The site on large ribosomal subunit protein uL14 mixes two kinds of chemistry: strands that expose aliphatic and aromatic side chains, and surrounding loops rich in lysine and arginine. A binder, here a nanobody, has to cover nonpolar surface while accommodating long, flexible, positively charged neighbours.

Target sequence: MSKRGRGGSSGAKFRISLGLPVGAVINCADNTGAKNLYIISVKGIKGRLNRLPSAGVGDMVMATVKKGKPELRKKVHPAVVIRQRKSYRRKDGVFLYFEDNAGVIVNNKGEMKGSAITGPVAKECADLWPRIASNAGSIA

Starting nanobody: EVQLVESGGGLVQPGRSLTLSCAASGFTSGDILMGWYRQAPGKQRELVAAIPGDPTPIADSVKGRFTISRDNAKNSIYLQMNSLRPEDTALYYCAALDLDVDRFYWGQGTQVTVSS

Backbone model:
């Protein structure tokens, strides 16, 4: 029997390709009234190999809203990326991508500001964020 | 072309204050978010404060100690850093996001070192 770390799971962290640098614009998939999110910082990125931190599904970012309800615009909101167009590989070897880049607004604890999500939530995001998973209509 | 030039960094003792300045030029639109980011050795670059905003975006770690301001006549932003701590030691970057053309610009950075 080969030992691939599946059951032991204490080995190297699995990384995915990141498609969303600071400055990227993504759809807002929740029902808060925000239409888009401009990423202005990425939380949890290690090191300084480049000048522009990048995010992918499951990452928390800080974002501003250009389109949406007035009370949301020109404020900085924590948000979690739930879909990305940039293809990536999962641990099981499957490659996938989503048709858009999307995020949902949260508080600093990962609790959603909205109560509903349009479209699927990436499994990587749902695994990290139980409050987002509980509001997801589908998880891919 | 767009330029962001930071100044005001230096070596200071804990508890002291510094003011960082960033002069901006070359923007063709008026819908600009500007801000300060910092990156300590071995750490990720983080947003410190941005302007405009309501409320003004500011990192929790510096809330109550740092204040961002803007002088539209000089096309400049400032970061007033009070009660400096060793943890504030970092390279501080001025940045601008032009929301009309979706472009993000960075300055060269100015070093702030807080040590005894």
């Amino acid at each position: 029997m080969s030992k691939r770390g599946r059951g032991g799971s204490s080995g190297a962290k699995f990384r995915i390709s990141l498609g969303l640098p600071v400055g990227a614009v993504i759809n807002c998939a929740d029902n808060t009234g925000a239409k888009n999110l401009y990423i202005i910082s990425v939380k949890g990125i290690k090191g300084r190999l480049n000048r522009l931190p990048s995010a992918g599904v499951g990452d928390m970012v800080m974002a501003t809203v250009k389109k949406g309800k007035p009370e949301l615009r020109k404020k900085v909101h924590p948000a979690v990326v739930i879909r990305q167009r940039k293809s990536y590989r999962r641990k099981d070897g499957v490659f996938l991508y989503f048709e858009d880049n999307a995020g949902v607004i949260v508080n600093n604890k990962g609790e959603m500001k909205g109560s509903a999500i349009t479209g699927p939530v990436a499994k990587e995001c749902a695994d990290l964020w139980p409050r987002i998973a509980s509001n997801a209509g589908s998880i891919a | 072309e767009v330029q962001l030039v930071e100044s005001g960094g230096g070596l200071v003792q804990p508890g002291r204050s510094l003011t960082l300045s960033c002069a901006a030029s070359g923007f063709t639109s008026g819908d600009i978010l500007m801000g300060w980011y910092r990156q300590a050795p071995g750490k990720q670059r983080e947003l410190v404060a941005a302007i405009p905003g309501d409320p003004t975006p500011i990192a929790d770690s510096v809330k109550g100690r740092f204040t961002i301001s803007r002088d539209n006549a000089k096309n400049s932003i400032y970061l007033q850093m009070n009660s400096l701590r060793p943890e504030d030691t970092a390279l501080y970057y001025c940045a601008a996001l032009d929301l009309d053309v979706d472009r993000f610009y960075w300055g060269q950075g100015t070093q702030v070192t807080v040590s005894s």

All structures and effects described here are computational predictions, and none has been checked by experiment. Numbering runs sequentially along each chain and follows no antibody scheme. Residues belong to the nanobody unless identified as the target's.

## Candidate 1: P55S

P55S, in CDR2, is predicted to be beneficial. The starting nanobody cannot be placed reliably on the target, whereas this candidate settles with S55 just grazing target K75 and V76. So light a contact explains little, and the gain may come from freeing the loop of proline's backbone constraint. This becomes the working design.

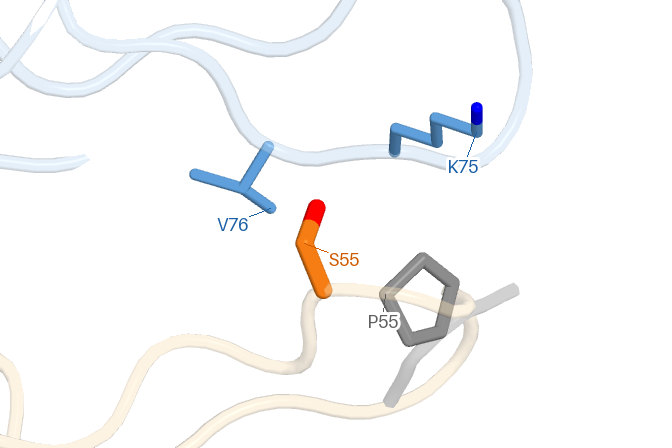
P55S beside target K75 and V76, with the old side chain in gray, the new one in orange and target residues in blue. In every panel, a dashed line is a polar contact in that particular model; the text goes by what most predictions agree on, which may be fewer bonds.

## Candidate 2: D31P

With D31P in CDR1, predicted affinity decreases. D31 forms a salt bridge with target R73, and the proline variant has no dependable binding orientation. Losing the charge, stiffening the loop or both could be responsible. D31 stays.

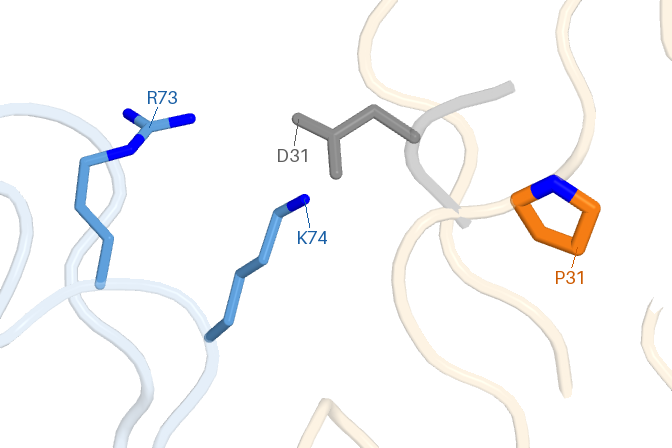
D31P laid onto the earlier design's pose, near target R73 and K74.

## Candidate 3: P57Y

The CDR2 mutation P57Y is expected to enhance affinity. Proline rests against target V76, while tyrosine keeps that contact and reaches target M62, plausibly covering more nonpolar surface with its ring. Nearby, P52 now meets target K74 and K75, S55 hydrogen-bonds to the backbone of target K74, and D54 leaves target K75. Y57 is carried forward.

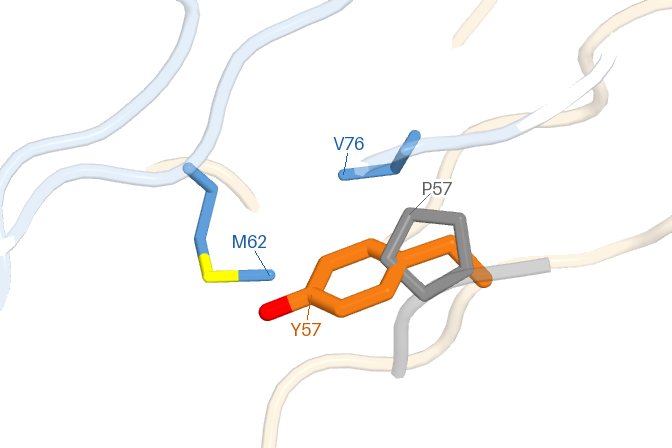
P57Y with target M62 and V76.

## Candidate 4: Y57R and L99R

Together, Y57R in CDR2 and L99R in CDR3 are predicted to be strongly deleterious. In the working design, Y57 covers target M62 and V76, and L99 lies against target Y38. With both arginines, no reliable complex emerges. Positive charges probably suit neither these nonpolar partners nor the basic loops nearby, although the two effects cannot be separated. Neither mutation is kept.

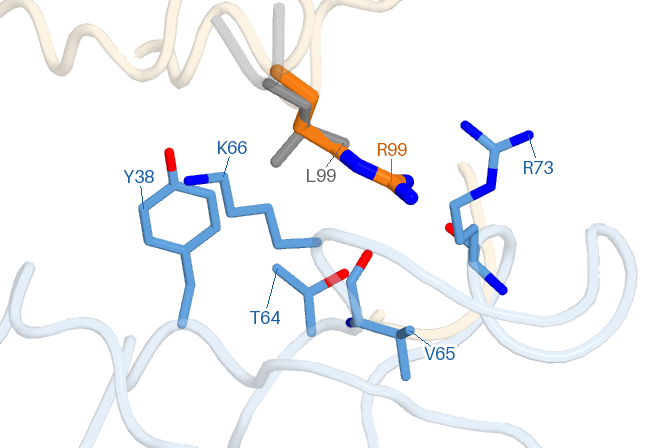
L99R laid onto the earlier design's pose, among target Y38, T64, V65, K66 and R73.

## Candidate 5: P52I and D102K

A candidate combining P52I in CDR2 with D102K in CDR3 is predicted to bind much more tightly. Where P52 touches target K74, K75 and V76, isoleucine retains only target K74. K102 still leans on target Y38, but gives up the aspartate's hydrogen bond to that residue and its salt bridge with target K66.

The gains appear elsewhere: D31 pairs with target K66, L33 meets target I40, and S55 settles against target K75. The interface may therefore seat better as a whole, but neither mutation can be credited alone. Both enter the working design.

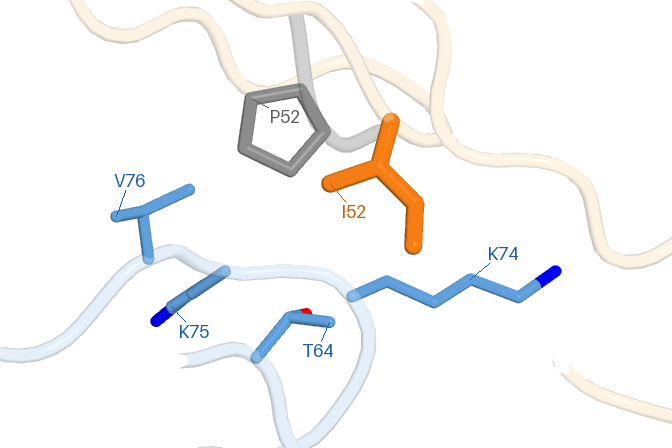
P52I with target T64, K74, K75 and V76.

## Candidate 6: L99F

L99F, in CDR3, is expected to reduce affinity sharply. Leucine fits against target Y38, T64 and K66, and its backbone hydrogen-bonds to target Y38. Phenylalanine keeps these neighbours but loses the hydrogen bond, and the nanobody shifts. S55 gains target K74 and F104 gains target I40, while framework residues Q44, R45 and L47 part from target P53, L52 and S41, respectively. The ring seems to fit only at the expense of distant contacts, and L99 remains.

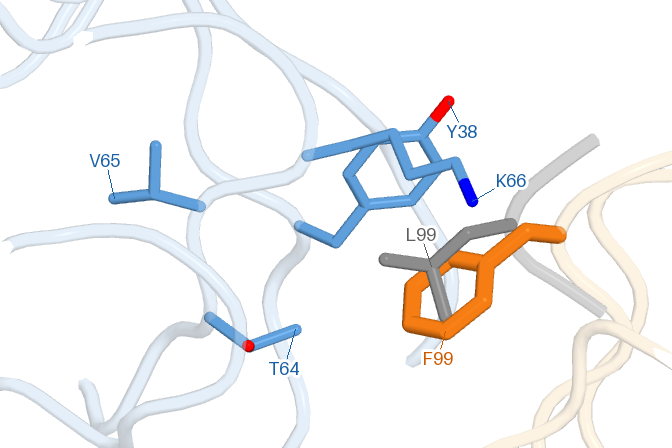
L99F with target Y38, T64, V65 and K66.

## Candidate 7: L33F

In CDR1, L33F is predicted to be harmful. Leucine spans target I40 and T64, whereas phenylalanine contacts only target I40. A branched aliphatic side chain probably follows this strand surface better than a flat ring does. The working design keeps L33.

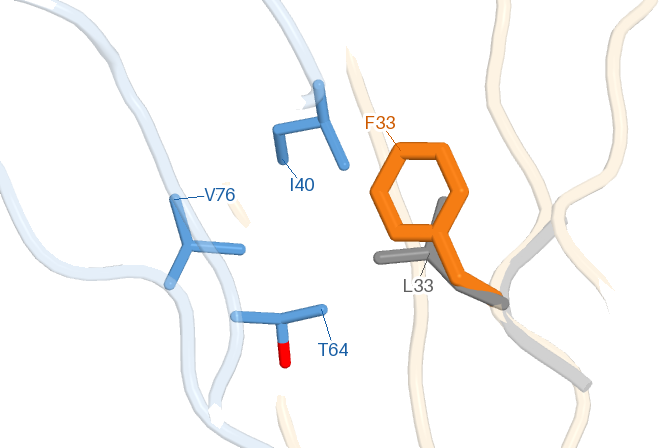
L33F with target I40, T64 and V76.

## Candidate 8: L99V

Predicted affinity decreases steeply with L99V in CDR3. Valine still touches target Y38 and K66, but loses target T64 and the backbone hydrogen bond to target Y38. A new hydrogen bond from the G42 backbone to target N50 does not compensate. Valine is nonpolar like leucine, so its shorter reach and earlier branching are the likely problems. The mutation is set aside.

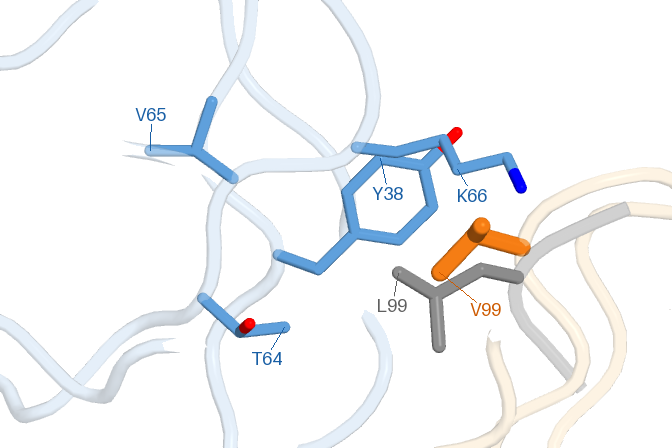
L99V with target Y38, T64, V65 and K66.

## Candidate 9: L97N

The CDR3 variant L97N is predicted to bind far more weakly. L97 sits against target Y38, and with asparagine the nanobody's placement becomes uncertain. An amide of similar size may pay to shed its water without finding hydrogen-bond partners in return. L97 is retained.

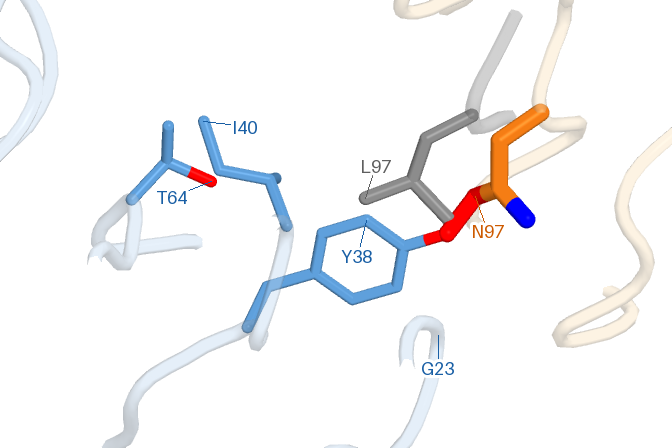
L97N with target G23, Y38, I40 and T64.

## Candidate 10: A50W

A50W, in CDR2, is predicted to be very harmful. Alanine only brushes target I40, while tryptophan makes fuller contact with it, and S55 loses target K75. These changes hardly account for so large a penalty, though the bulky indole may crowd its surroundings. A50 stays.

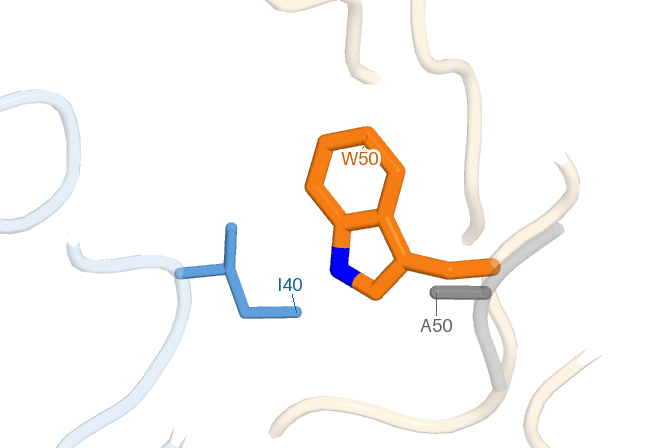
A50W beside target I40.

## Candidate 11: L99W

Introducing L99W into CDR3 is expected to reduce affinity greatly. Tryptophan preserves contact with target Y38, T64 and K66, but its backbone hydrogen bond goes to target K66 instead of target Y38. D31 also trades its salt bridge with target K66 for packing and a salt bridge with target K74. As with phenylalanine, a larger ring appears to disturb the arrangement that leucine supports. The working design is unchanged.

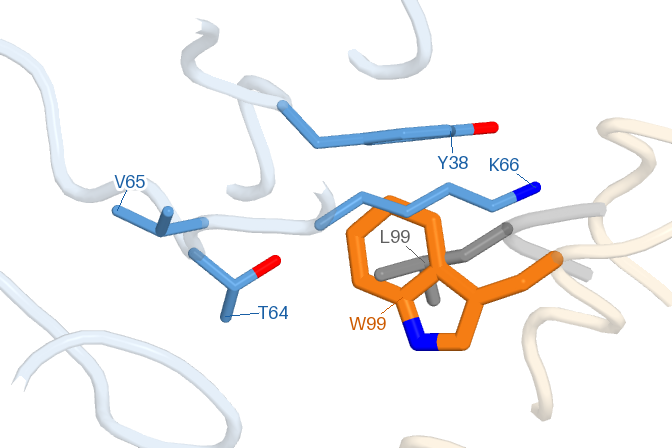
L99W with target Y38, T64, V65 and K66.

## Candidate 12: S55G

S55G, in CDR2, is predicted to be neutral. Serine's contact with target K75 gives way to a glancing approach to target K74, and D31 gains a salt bridge with that same lysine. The serine side chain thus looks dispensable, consistent with the idea that P55S helps mainly by removing proline. With no clear advantage to glycine, S55 remains.

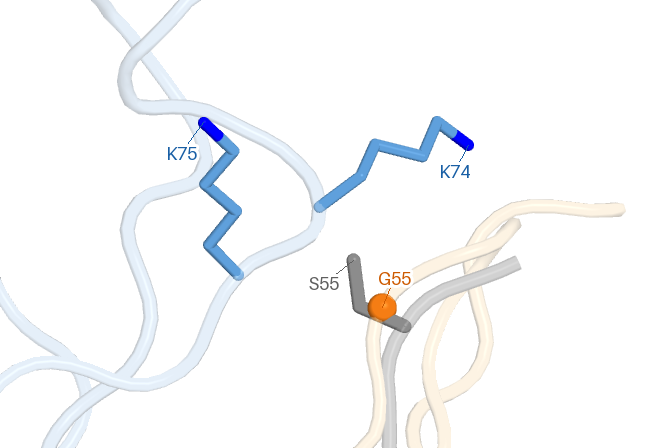
S55G with target K74 and K75.

## Candidate 13: D100W

The CDR3 mutation D100W is predicted to be severely deleterious. D100 forms a salt bridge with target K66, and the tryptophan variant finds no convincing placement. Charge pairing with this lysine is probably important, although the added bulk could also contribute. D100 is kept.

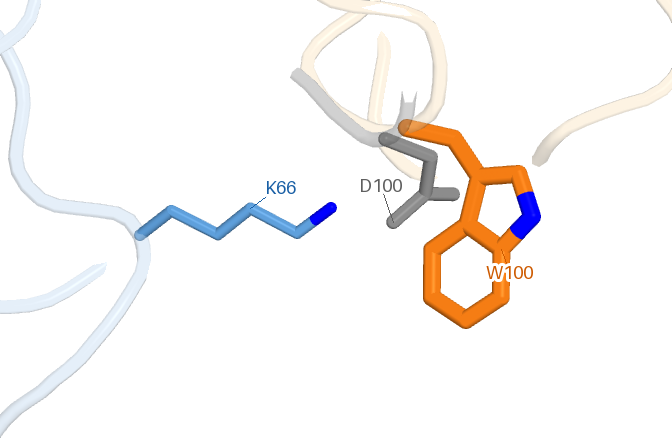
D100W beside target K66.

## Candidate 14: D31P

When D31P is made in CDR1 of the current working design, predicted affinity decreases greatly. Here D31 lies along target K66 and forms a salt bridge with it, whereas proline has no persistent partner. The nanobody shifts: L33 loses target T64, Q44 loses target G47 and S55 loses target K75, while F104 gains target I40. In both backgrounds proline removes a charge pair, which suggests that an acid is useful here, though loop shape may matter too. D31 again stays.

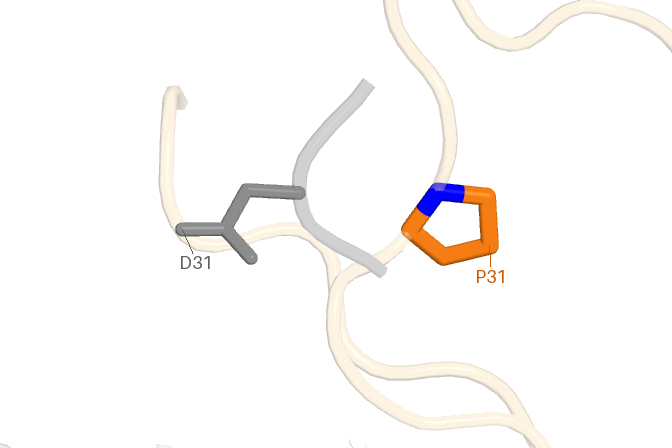
D31P with the old binder laid onto the new pose, and no target residue close enough to be drawn.

## Candidate 15: L99Q

With L99Q in CDR3, the nanobody is predicted to bind much more weakly. Leucine's contacts with target Y38, T64 and K66 disappear, and the nanobody adopts a different orientation, in which glutamine touches target G23 and hydrogen-bonds to its backbone. The polar amide is presumably a poor match for the surface that leucine covers. The mutation is not adopted.

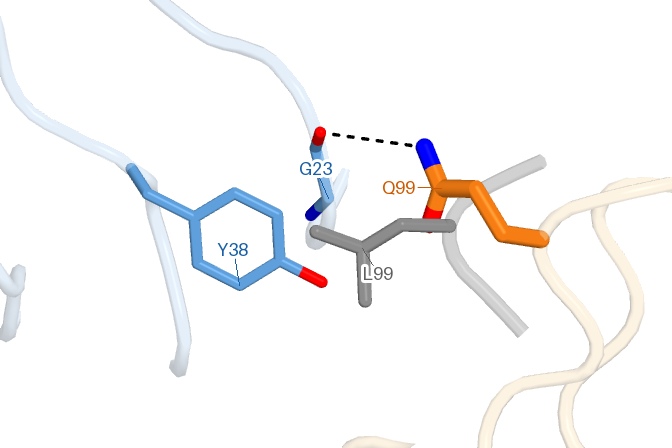
L99Q with the old binder laid onto the new pose, near target G23 and Y38.

## The resulting design

The best design overall is candidate 5, which carries P52I, P55S, P57Y and D102K. It is predicted to bind far more tightly than the starting nanobody, and its interface is modelled with confidence.

Final sequence: EVQLVESGGGLVQPGRSLTLSCAASGFTSGDILMGWYRQAPGKQRELVAAIIGDSTYIADSVKGRFTISRDNAKNSIYLQMNSLRPEDTALYYCAALDLDVKRFYWGQGTQVTVSS

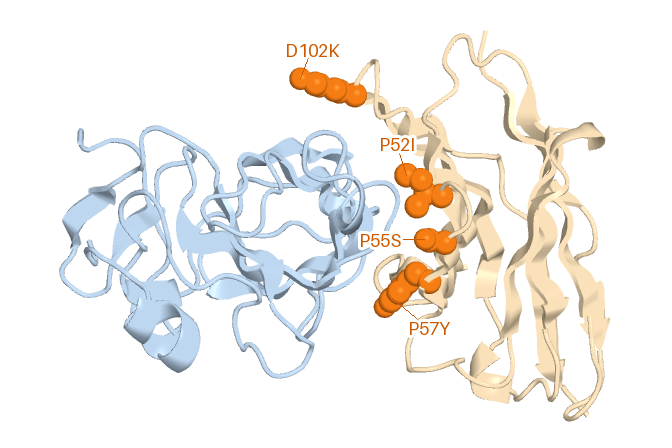
The whole final complex, with the target in pale blue, the binder in pale orange and side chains that differ from the start as orange spheres.

## What the target wants

The predictions favor moderately sized aliphatic side chains over target Y38, I40 and T64, supplied by L33, L97 and L99. Position 99 is especially selective: phenylalanine, tryptophan, valine and glutamine each lose the backbone hydrogen bond to target Y38, at a large predicted cost. Beside this patch, the models prefer acids at 31 and 100 to pair with target K66, and tyrosine at 57 to cover target M62 and V76. I52 and K102 are supported only as a pair, while position 55 accepts serine or glycine.

Other contacts extend the modelled interface, although no candidate tests them. Y37 and Q44 hydrogen-bond to the target backbone at I40 and G47, respectively. L47 meets target I40 and S41, R45 and W106 rest against target L52, and F104 covers target V22 and G23.

The predictions argue against proline at 31 or 55, polar amides at 97 or 99, and paired arginines at 57 and 99. They also disfavor the aromatic replacements tried at 33, 50, 99 and 100, leaving 57 as the only tested position where an added aromatic ring is predicted to be helpful.